# Side-chain changes in a minibinder directed at the thioesterase PaaI

A phenylalanine on a β-strand, in a site that also contained tyrosines and charged side chains, marked the surface examined here. The target was the acyl-coenzyme A thioesterase PaaI from Bacillota, and the binder was a 71-residue miniprotein that met it through helices 2 and 3 and the loop preceding helix 2. All structures and effects on binding were computed, and none was tested experimentally.

Target sequence: MVKKQIDEYQIYEKHYEQIHEQVKNDPYAQSLGIQLTKFEAGFAEATLEVQSTMVNTYGTVHGAVIYAVADHAFSAACNAYGKTSLGLSTTIQFIESAKPGDKIVARATEVKRNYRTGFYRIDVLHEQNLIATMEAVSYRKDHYFSELDEQD

Starting binder sequence: SREEEMEEMVARLLRMAERFAEQNPDYLTEEGDDAMMEFIRELMQIALENGFTNSEVFEIIRRVMDFFNSR

Computed backbone of the complex, before any changes:
Amino acid sequence: MVKKQIDEYQIYEKHYEQIHEQVKNDPYAQSLGIQLTKFEAGFAEATLEVQSTMVNTYGTVHGAVIYAVADHAFSAACNAYGKTSLGLSTTIQFIESAKPGDKIVARATEVKRNYRTGFYRIDVLHEQNLIATMEAVSYRKDHYFSELDEQD
Amino acid sequence: SREEEMEEMVARLLRMAERFAEQNPDYLTEEGDDAMMEFIRELMQIALENGFTNSEVFEIIRRVMDFFNSR
């Protein structure tokens, strides 16, 4: 294990509460009612209860809502190390629909993390059924949240 | 085969990444972030223009960055 990867786990461990608060404090996710229910280094889980305002004229959830919950899980997972991370690319496949009242759960798992890039897979489920899957690439800036740069 | 085509793309993009690192010795610093980010976008664009699917581009870039980081 390279020295930088050990330091990032120490940053996560030492500053968990600060990082957790920063990543879950997302006005857009909050406006949709997305909740971050698990937050770990390289893994995150976000949930959303589908509202009647989120559906098309056929009564099924808009894909943008499914994407938003997946994107929030992705953002939390890739930013868990305190290193400023941006989305470079996301590709989502919509597999099944969801309806008002359904609780959908997005789980982001780290496939690989390099100095400059992170690679994530996000599954969105209703109960045990896969409703979407997403692949995401993050760019990792050589910049930490605020005071975290002093934490070598 | 398709895997052979992906391996050839990985090799081409890795050669480009090595040249980028030679030309941009600050690529691992904050000063090099903008150039590095744009370079990775260029690699993705090249793979797309050569007919690889989005999921194939994901895997190609993952392989390129893995090899590049291991040097």

Each design was made from, and compared with, the best binder up to that point, termed the parent. All changes were in the binder.

## Helices 2 and 3 against the target strands

Design 1 combined F58Y and D66Q. Binder F58 had rested on target F119, E135, A136 and V137, and D66 had formed a salt bridge with target K112. The substitutions reduced predicted affinity. Y58 kept the packing and added a hydrogen bond to the backbone of target Y120, whereas Q66 only grazed target K112 and N114. The lost charge pair or the cost of burying a hydroxyl may have been responsible.

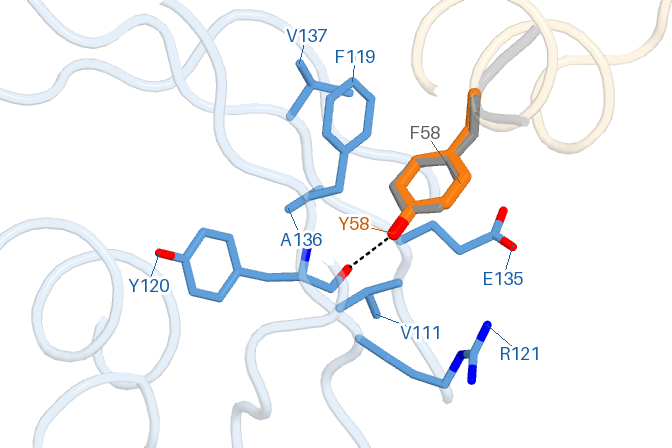
F58Y is shown with the old side chain in gray, the new one in orange and target residues, including F119, Y120, E135 and V137, in blue. Each close-up shows one of several predicted models, with close polar atoms joined by dashes; the description keeps to bonds found in a majority of the models.

Design 2 carried M44S and F58I. Binder M44 had lain against target L88, S89 and V137, and F58 against the patch around target F119. With these changes, binding would probably be severely compromised. S44 made no lasting contact, and I58 no longer reached target A136. Shrinking both side chains probably left the strands poorly covered.

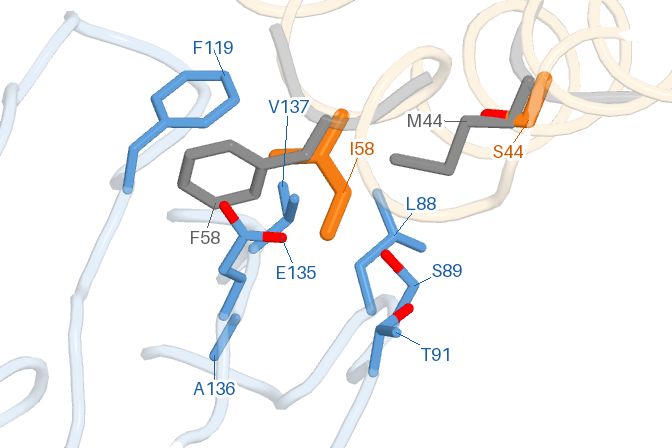
F58I and M44S are shown with target L88, S89, F119, E135 and V137.

Design 3 introduced R62I and N69D into helix 3, where R62 had touched target K112 and F119, and N69 target N114. Predicted binding was improved, and this design became the parent. I62 kept the same neighbors, D69 hydrogen-bonded to target N114 and the Y115 backbone, and binder D66 also gained a bond to N114. Removing a positive charge beside target K112 and offering the target loop a carboxylate acceptor could each have helped.

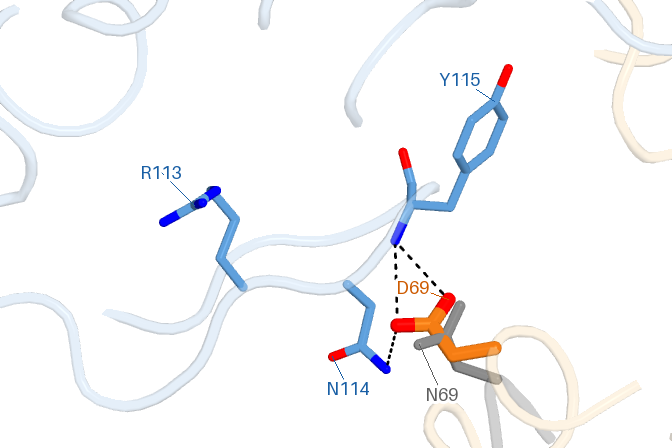
N69D is shown with target R113, N114 and Y115.

Design 4 paired M36W with N54V. Binder M36 had contacted target R116 and Y139, and N54 had contacted target T91. The pair was predicted to underperform the parent. V54 stayed on T91, but W36 made only glancing contact with Y139, suggesting that the bulky indole did not fit where the flexible methionine had.

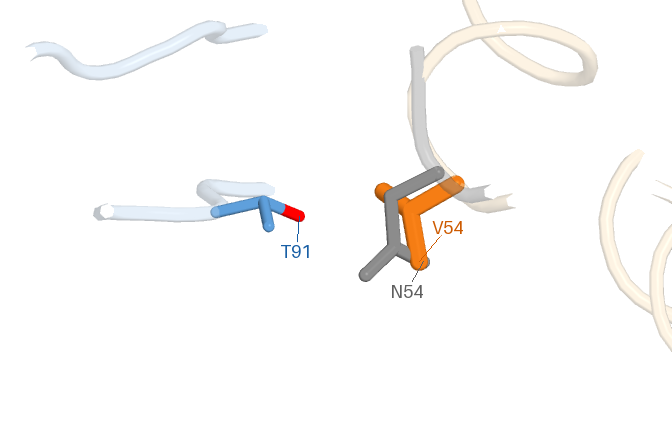
N54V is shown with target T91.

Design 5 contained E30K and F58E. Binder E30 had brushed target R116 and D142, while F58 had covered target V111, F119, E135 and V137. The variant was expected to bind far less strongly. K30 made a backbone hydrogen bond to target D142. E58 bonded to target S89 and T91 but left F119 and sat close to E135, so charge repulsion and lost aromatic packing probably outweighed the new bonds.

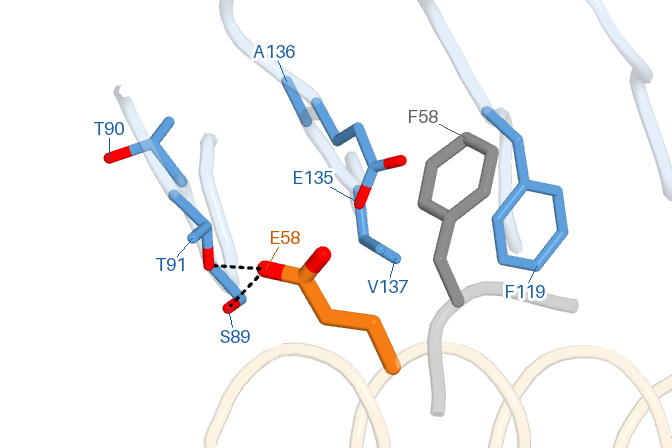
F58E is shown with target S89, T91, F119, E135 and V137.

Design 6 comprised I40Q, R41G and D66N. Binder I40 had touched target L88 and Y139, R41 target L88, and D66 target K112 and N114. Together the changes gave a modeled affinity that was greatly compromised. Q40 retained only L88, G41 had no stable contact, and N66 replaced the salt bridge to K112 with a hydrogen bond. Lost nonpolar packing, weaker charge attraction and the poor helix propensity of glycine were all plausible causes.

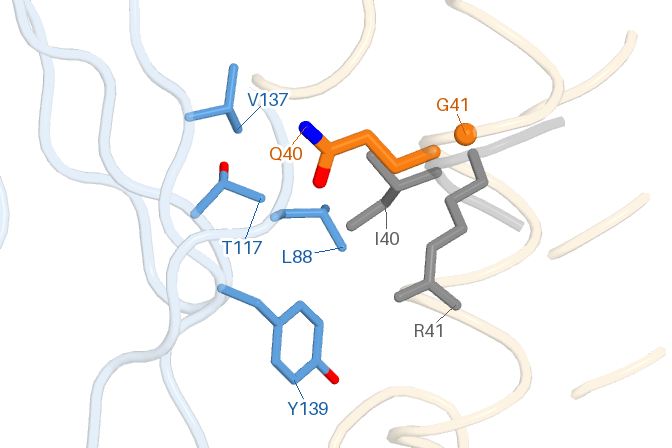
I40Q and R41G are shown with target L88, T117, V137 and Y139.

Design 7 made the changes S55R and M65Y. Binder S55 had hydrogen-bonded to target E135, and M65 had lain on target T117 and F119, with a backbone bond to N114. The substitutions sharply reduced predicted affinity. R55 formed a salt bridge with target E135 and a hydrogen bond to T133, but approached the positive target R121. Y65 kept the methionine's contacts, while binder D66 lost its bond to target N114. Repulsion at position 55 or crowding at 65 may have offset the added interactions.

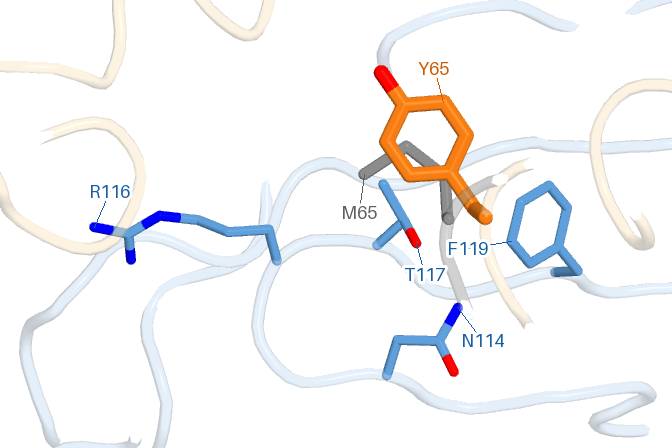
M65Y is shown with target N114, R116, T117 and F119.

Design 8 joined R41F, at a contact with target L88, to F58V, on the patch around target F119 and V137. Binding would probably be much weaker with these changes. F41 remained on L88, but V58 touched only F119, and binder M65 lost its own contact with that ring. Valine appeared too short to span the patch.

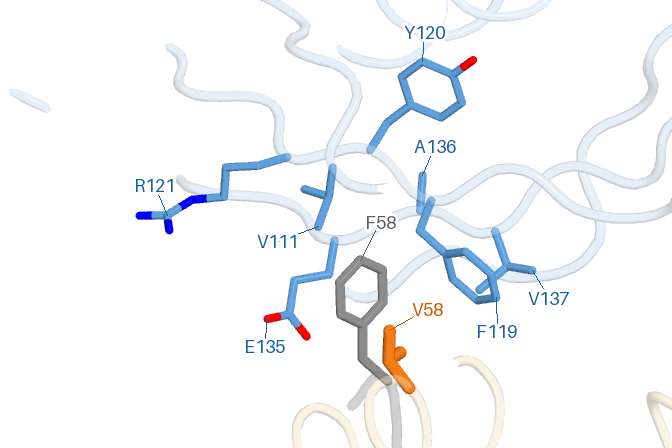
F58V is shown with target V111, F119, E135 and V137.

## The binder loop and the start of helix 2

Design 9 combined L28Y and D33Y. Binder L28 had touched target Y115 and made a backbone bond to R116. Binder D33 had formed a salt bridge with target R116, hydrogen-bonded to Y139 and rested against K141. Modeled binding was impaired. Y28 traded Y115 for target V2, while Y33 stayed against Y139 and K141 but lacked the salt bridge and side-chain hydrogen bond. Loss of the carboxylate was a likely cause, although it was not tested alone.

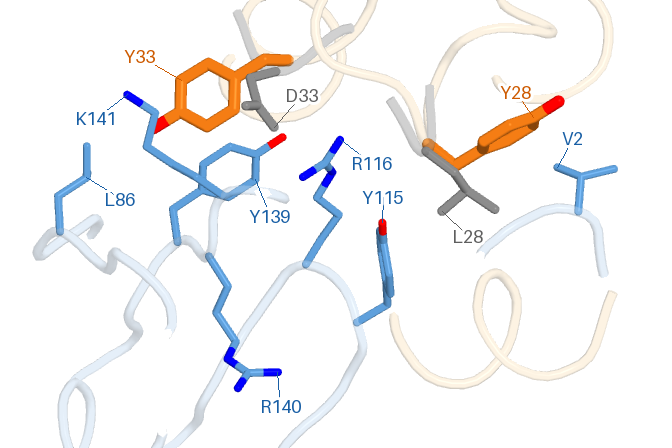
D33Y and L28Y are shown with target V2, Y115, R116, Y139 and K141.

Design 10 carried D33E, T53S and R63K. Of the original residues, only D33, the partner of target R116 and Y139, had made persistent contact. This set matched the parent in the predictions and was not carried forward. E33 kept the salt bridge and bonded to the backbone of target D142, although near that residue's negative charge; S53 and K63 stayed off the interface. Either acid seemed able to satisfy target R116.

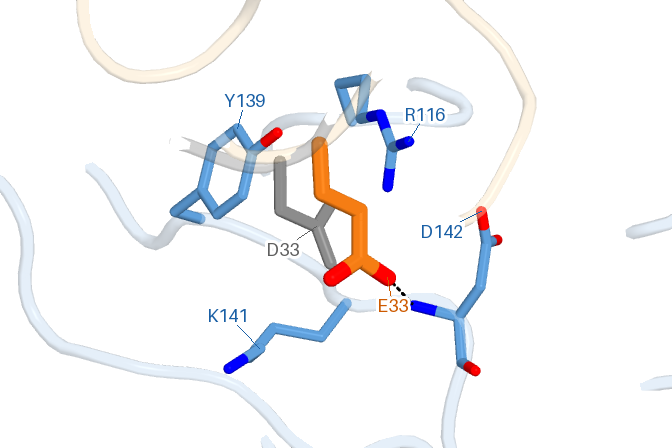
D33E is shown with target R116, Y139, K141 and D142.

## The helical face and its flanking loop

Design 11 introduced M37I and S55H. Binder M37 had leaned on target Y139, and S55 had bonded to target E135. The variant was predicted to bind more strongly and became the parent. I37 stayed on Y139, while H55 kept the hydrogen bond and also packed against E135. Histidine may have added contact area without the full positive charge of arginine, but its contribution could not be separated from that of I37.

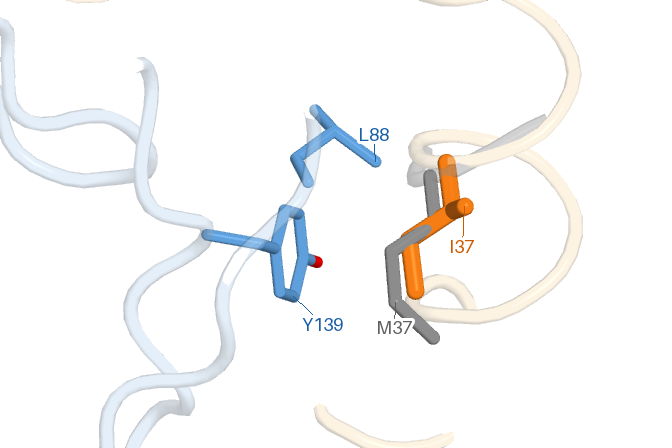
M37I is shown with target L88 and Y139.

Design 12 comprised L28I, R41L and M44Q. Binder L28 had contacted target Y115 and R116, R41 target L88, and M44 target S89 and V137. These changes gave an improved computed affinity, and all were carried forward. I28 and L41 kept the same partners, whereas Q44 exchanged packing for a hydrogen bond to target S89. Leucine plausibly suited the nonpolar L88, and glutamine could reach a hydroxyl that the serine of design 2 had not engaged.

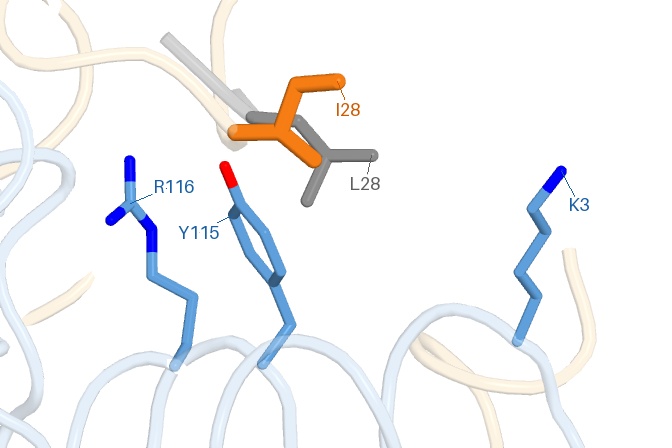
L28I is shown with target K3, Y115 and R116.

Design 13 contained I61Y, M65L and D69V. Binder I61 and M65 had both touched target F119, with M65 also reaching T117, and D69 had contacted target N114 and bonded to the Y115 backbone. The substitutions greatly reduced predicted affinity. Y61 gained contact with target V137, but L65 lost T117 and V69 lost the hydrogen bond. A looser hold near the target loop, or crowding by the tyrosine, may explain the result.

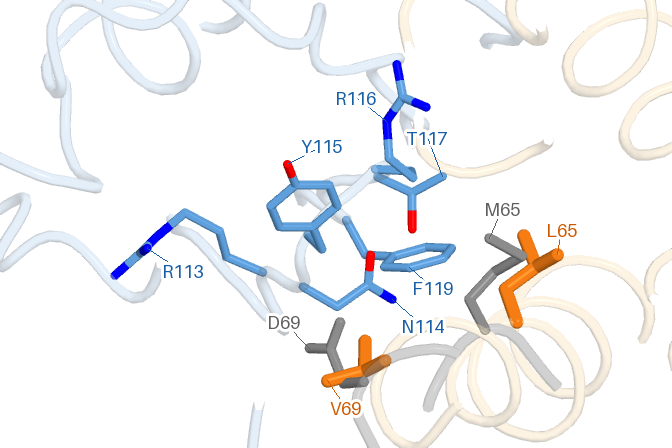
M65L and D69V are shown with target N114, Y115, T117 and F119.

Design 14 paired E30F with F58V. Binder E30 had skimmed target R116, D142 and H143, and F58 had covered target F119, E135, A136 and V137. With this pair, binding would probably be heavily compromised. F30 made a backbone bond to target D142, but V58 scarcely reached the strands, and binder M65 again lost target F119. The resemblance to design 8 pointed to F58V as the likely cause.

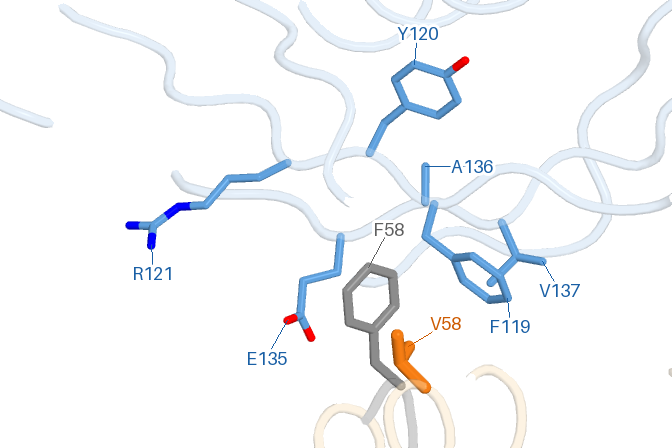
F58V is shown with target F119, E135, A136 and V137.

Design 15 carried I28Y, E30K and I61V. Binder I28 had engaged target Y115 and R116, E30 had lain loosely near target D142, and I61 had touched target F119. Predicted binding was preserved, and the parent was retained. Y28 added contacts with target M1 and K3 and a backbone bond to Y115, K30 remained peripheral, and V61 stayed on F119. These positions appeared tolerant, although opposing effects could have canceled.

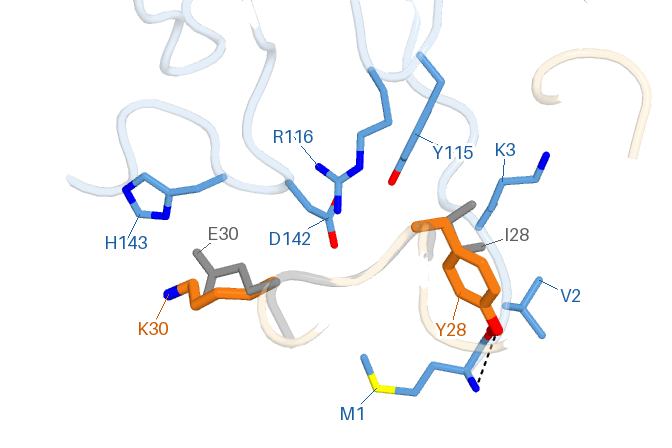
I28Y and E30K are shown with target M1, K3, Y115, R116 and D142.

Design 16 combined M36N and I61M. Binder M36 had rested on target R116 and Y139, and I61 on target F119. The pair was predicted to outperform the parent and was kept. N36 both touched and hydrogen-bonded to Y139, M61 remained on F119, and binder Y27 gained packing against target R116. A compact polar partner may have suited Y139, or the flexible methionine may have fitted F119 better.

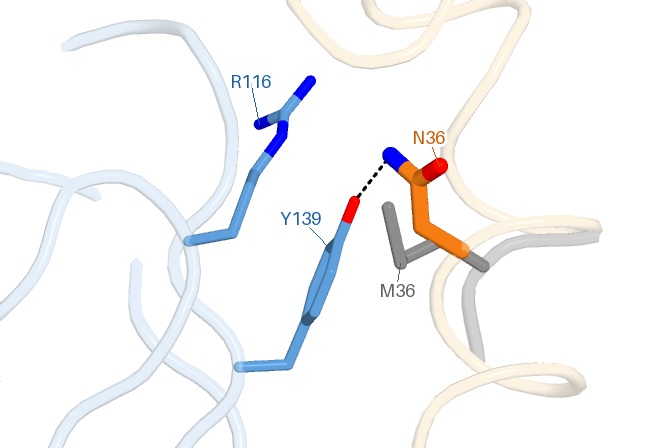
M36N is shown with target R116 and Y139.

## The whole interface

Design 16 was the best overall, with predicted binding far better than that of the starting binder and a confidently modeled interface. It carried L28I, M36N, M37I, R41L, M44Q, S55H, I61M, R62I and N69D.

Final binder sequence: SREEEMEEMVARLLRMAERFAEQNPDYITEEGDDANIEFILELQQIALENGFTNHEVFEIMIRVMDFFDSR

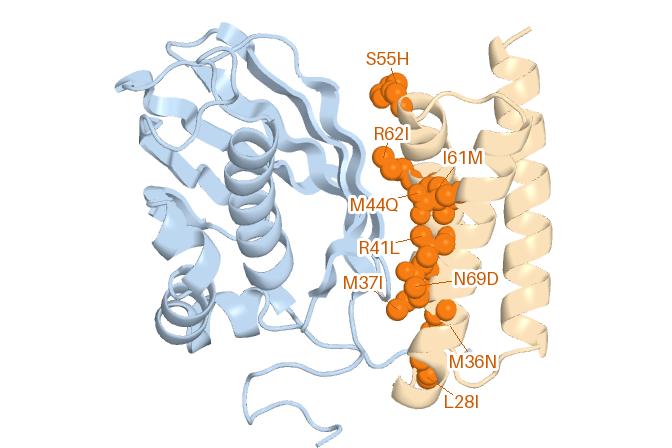
The final complex is shown with the target in pale blue, the binder in pale orange and the side chains that differ from the start as orange spheres.

Because changes were always made in groups, the preferences of single positions were inferred. The predictions favored a nonpolar center, with phenylalanine at binder position 58 spanning target F119 and V137, methionine at 65, and aliphatic side chains or methionine at 61 and 62. Aliphatic residues at binder positions 37, 40 and 41 covered target L88 and Y139.

Around this center, the predictions favored matched polar groups: an acid at binder position 33 for target R116, aspartate at 66 for target K112, and aspartate at 69 for the target backbone from Y115 to T117. Binder N36, Q44 and H55 supplied hydrogen bonds to target Y139, S89 and E135, respectively, while positions 28 and 30 seemed more permissive. The predictions disfavored every design that replaced F58 or M65, removed the acid at 33, 66 or 69, placed a large aromatic ring at 36 or 61, or combined a polar residue at 40 with glycine at 41.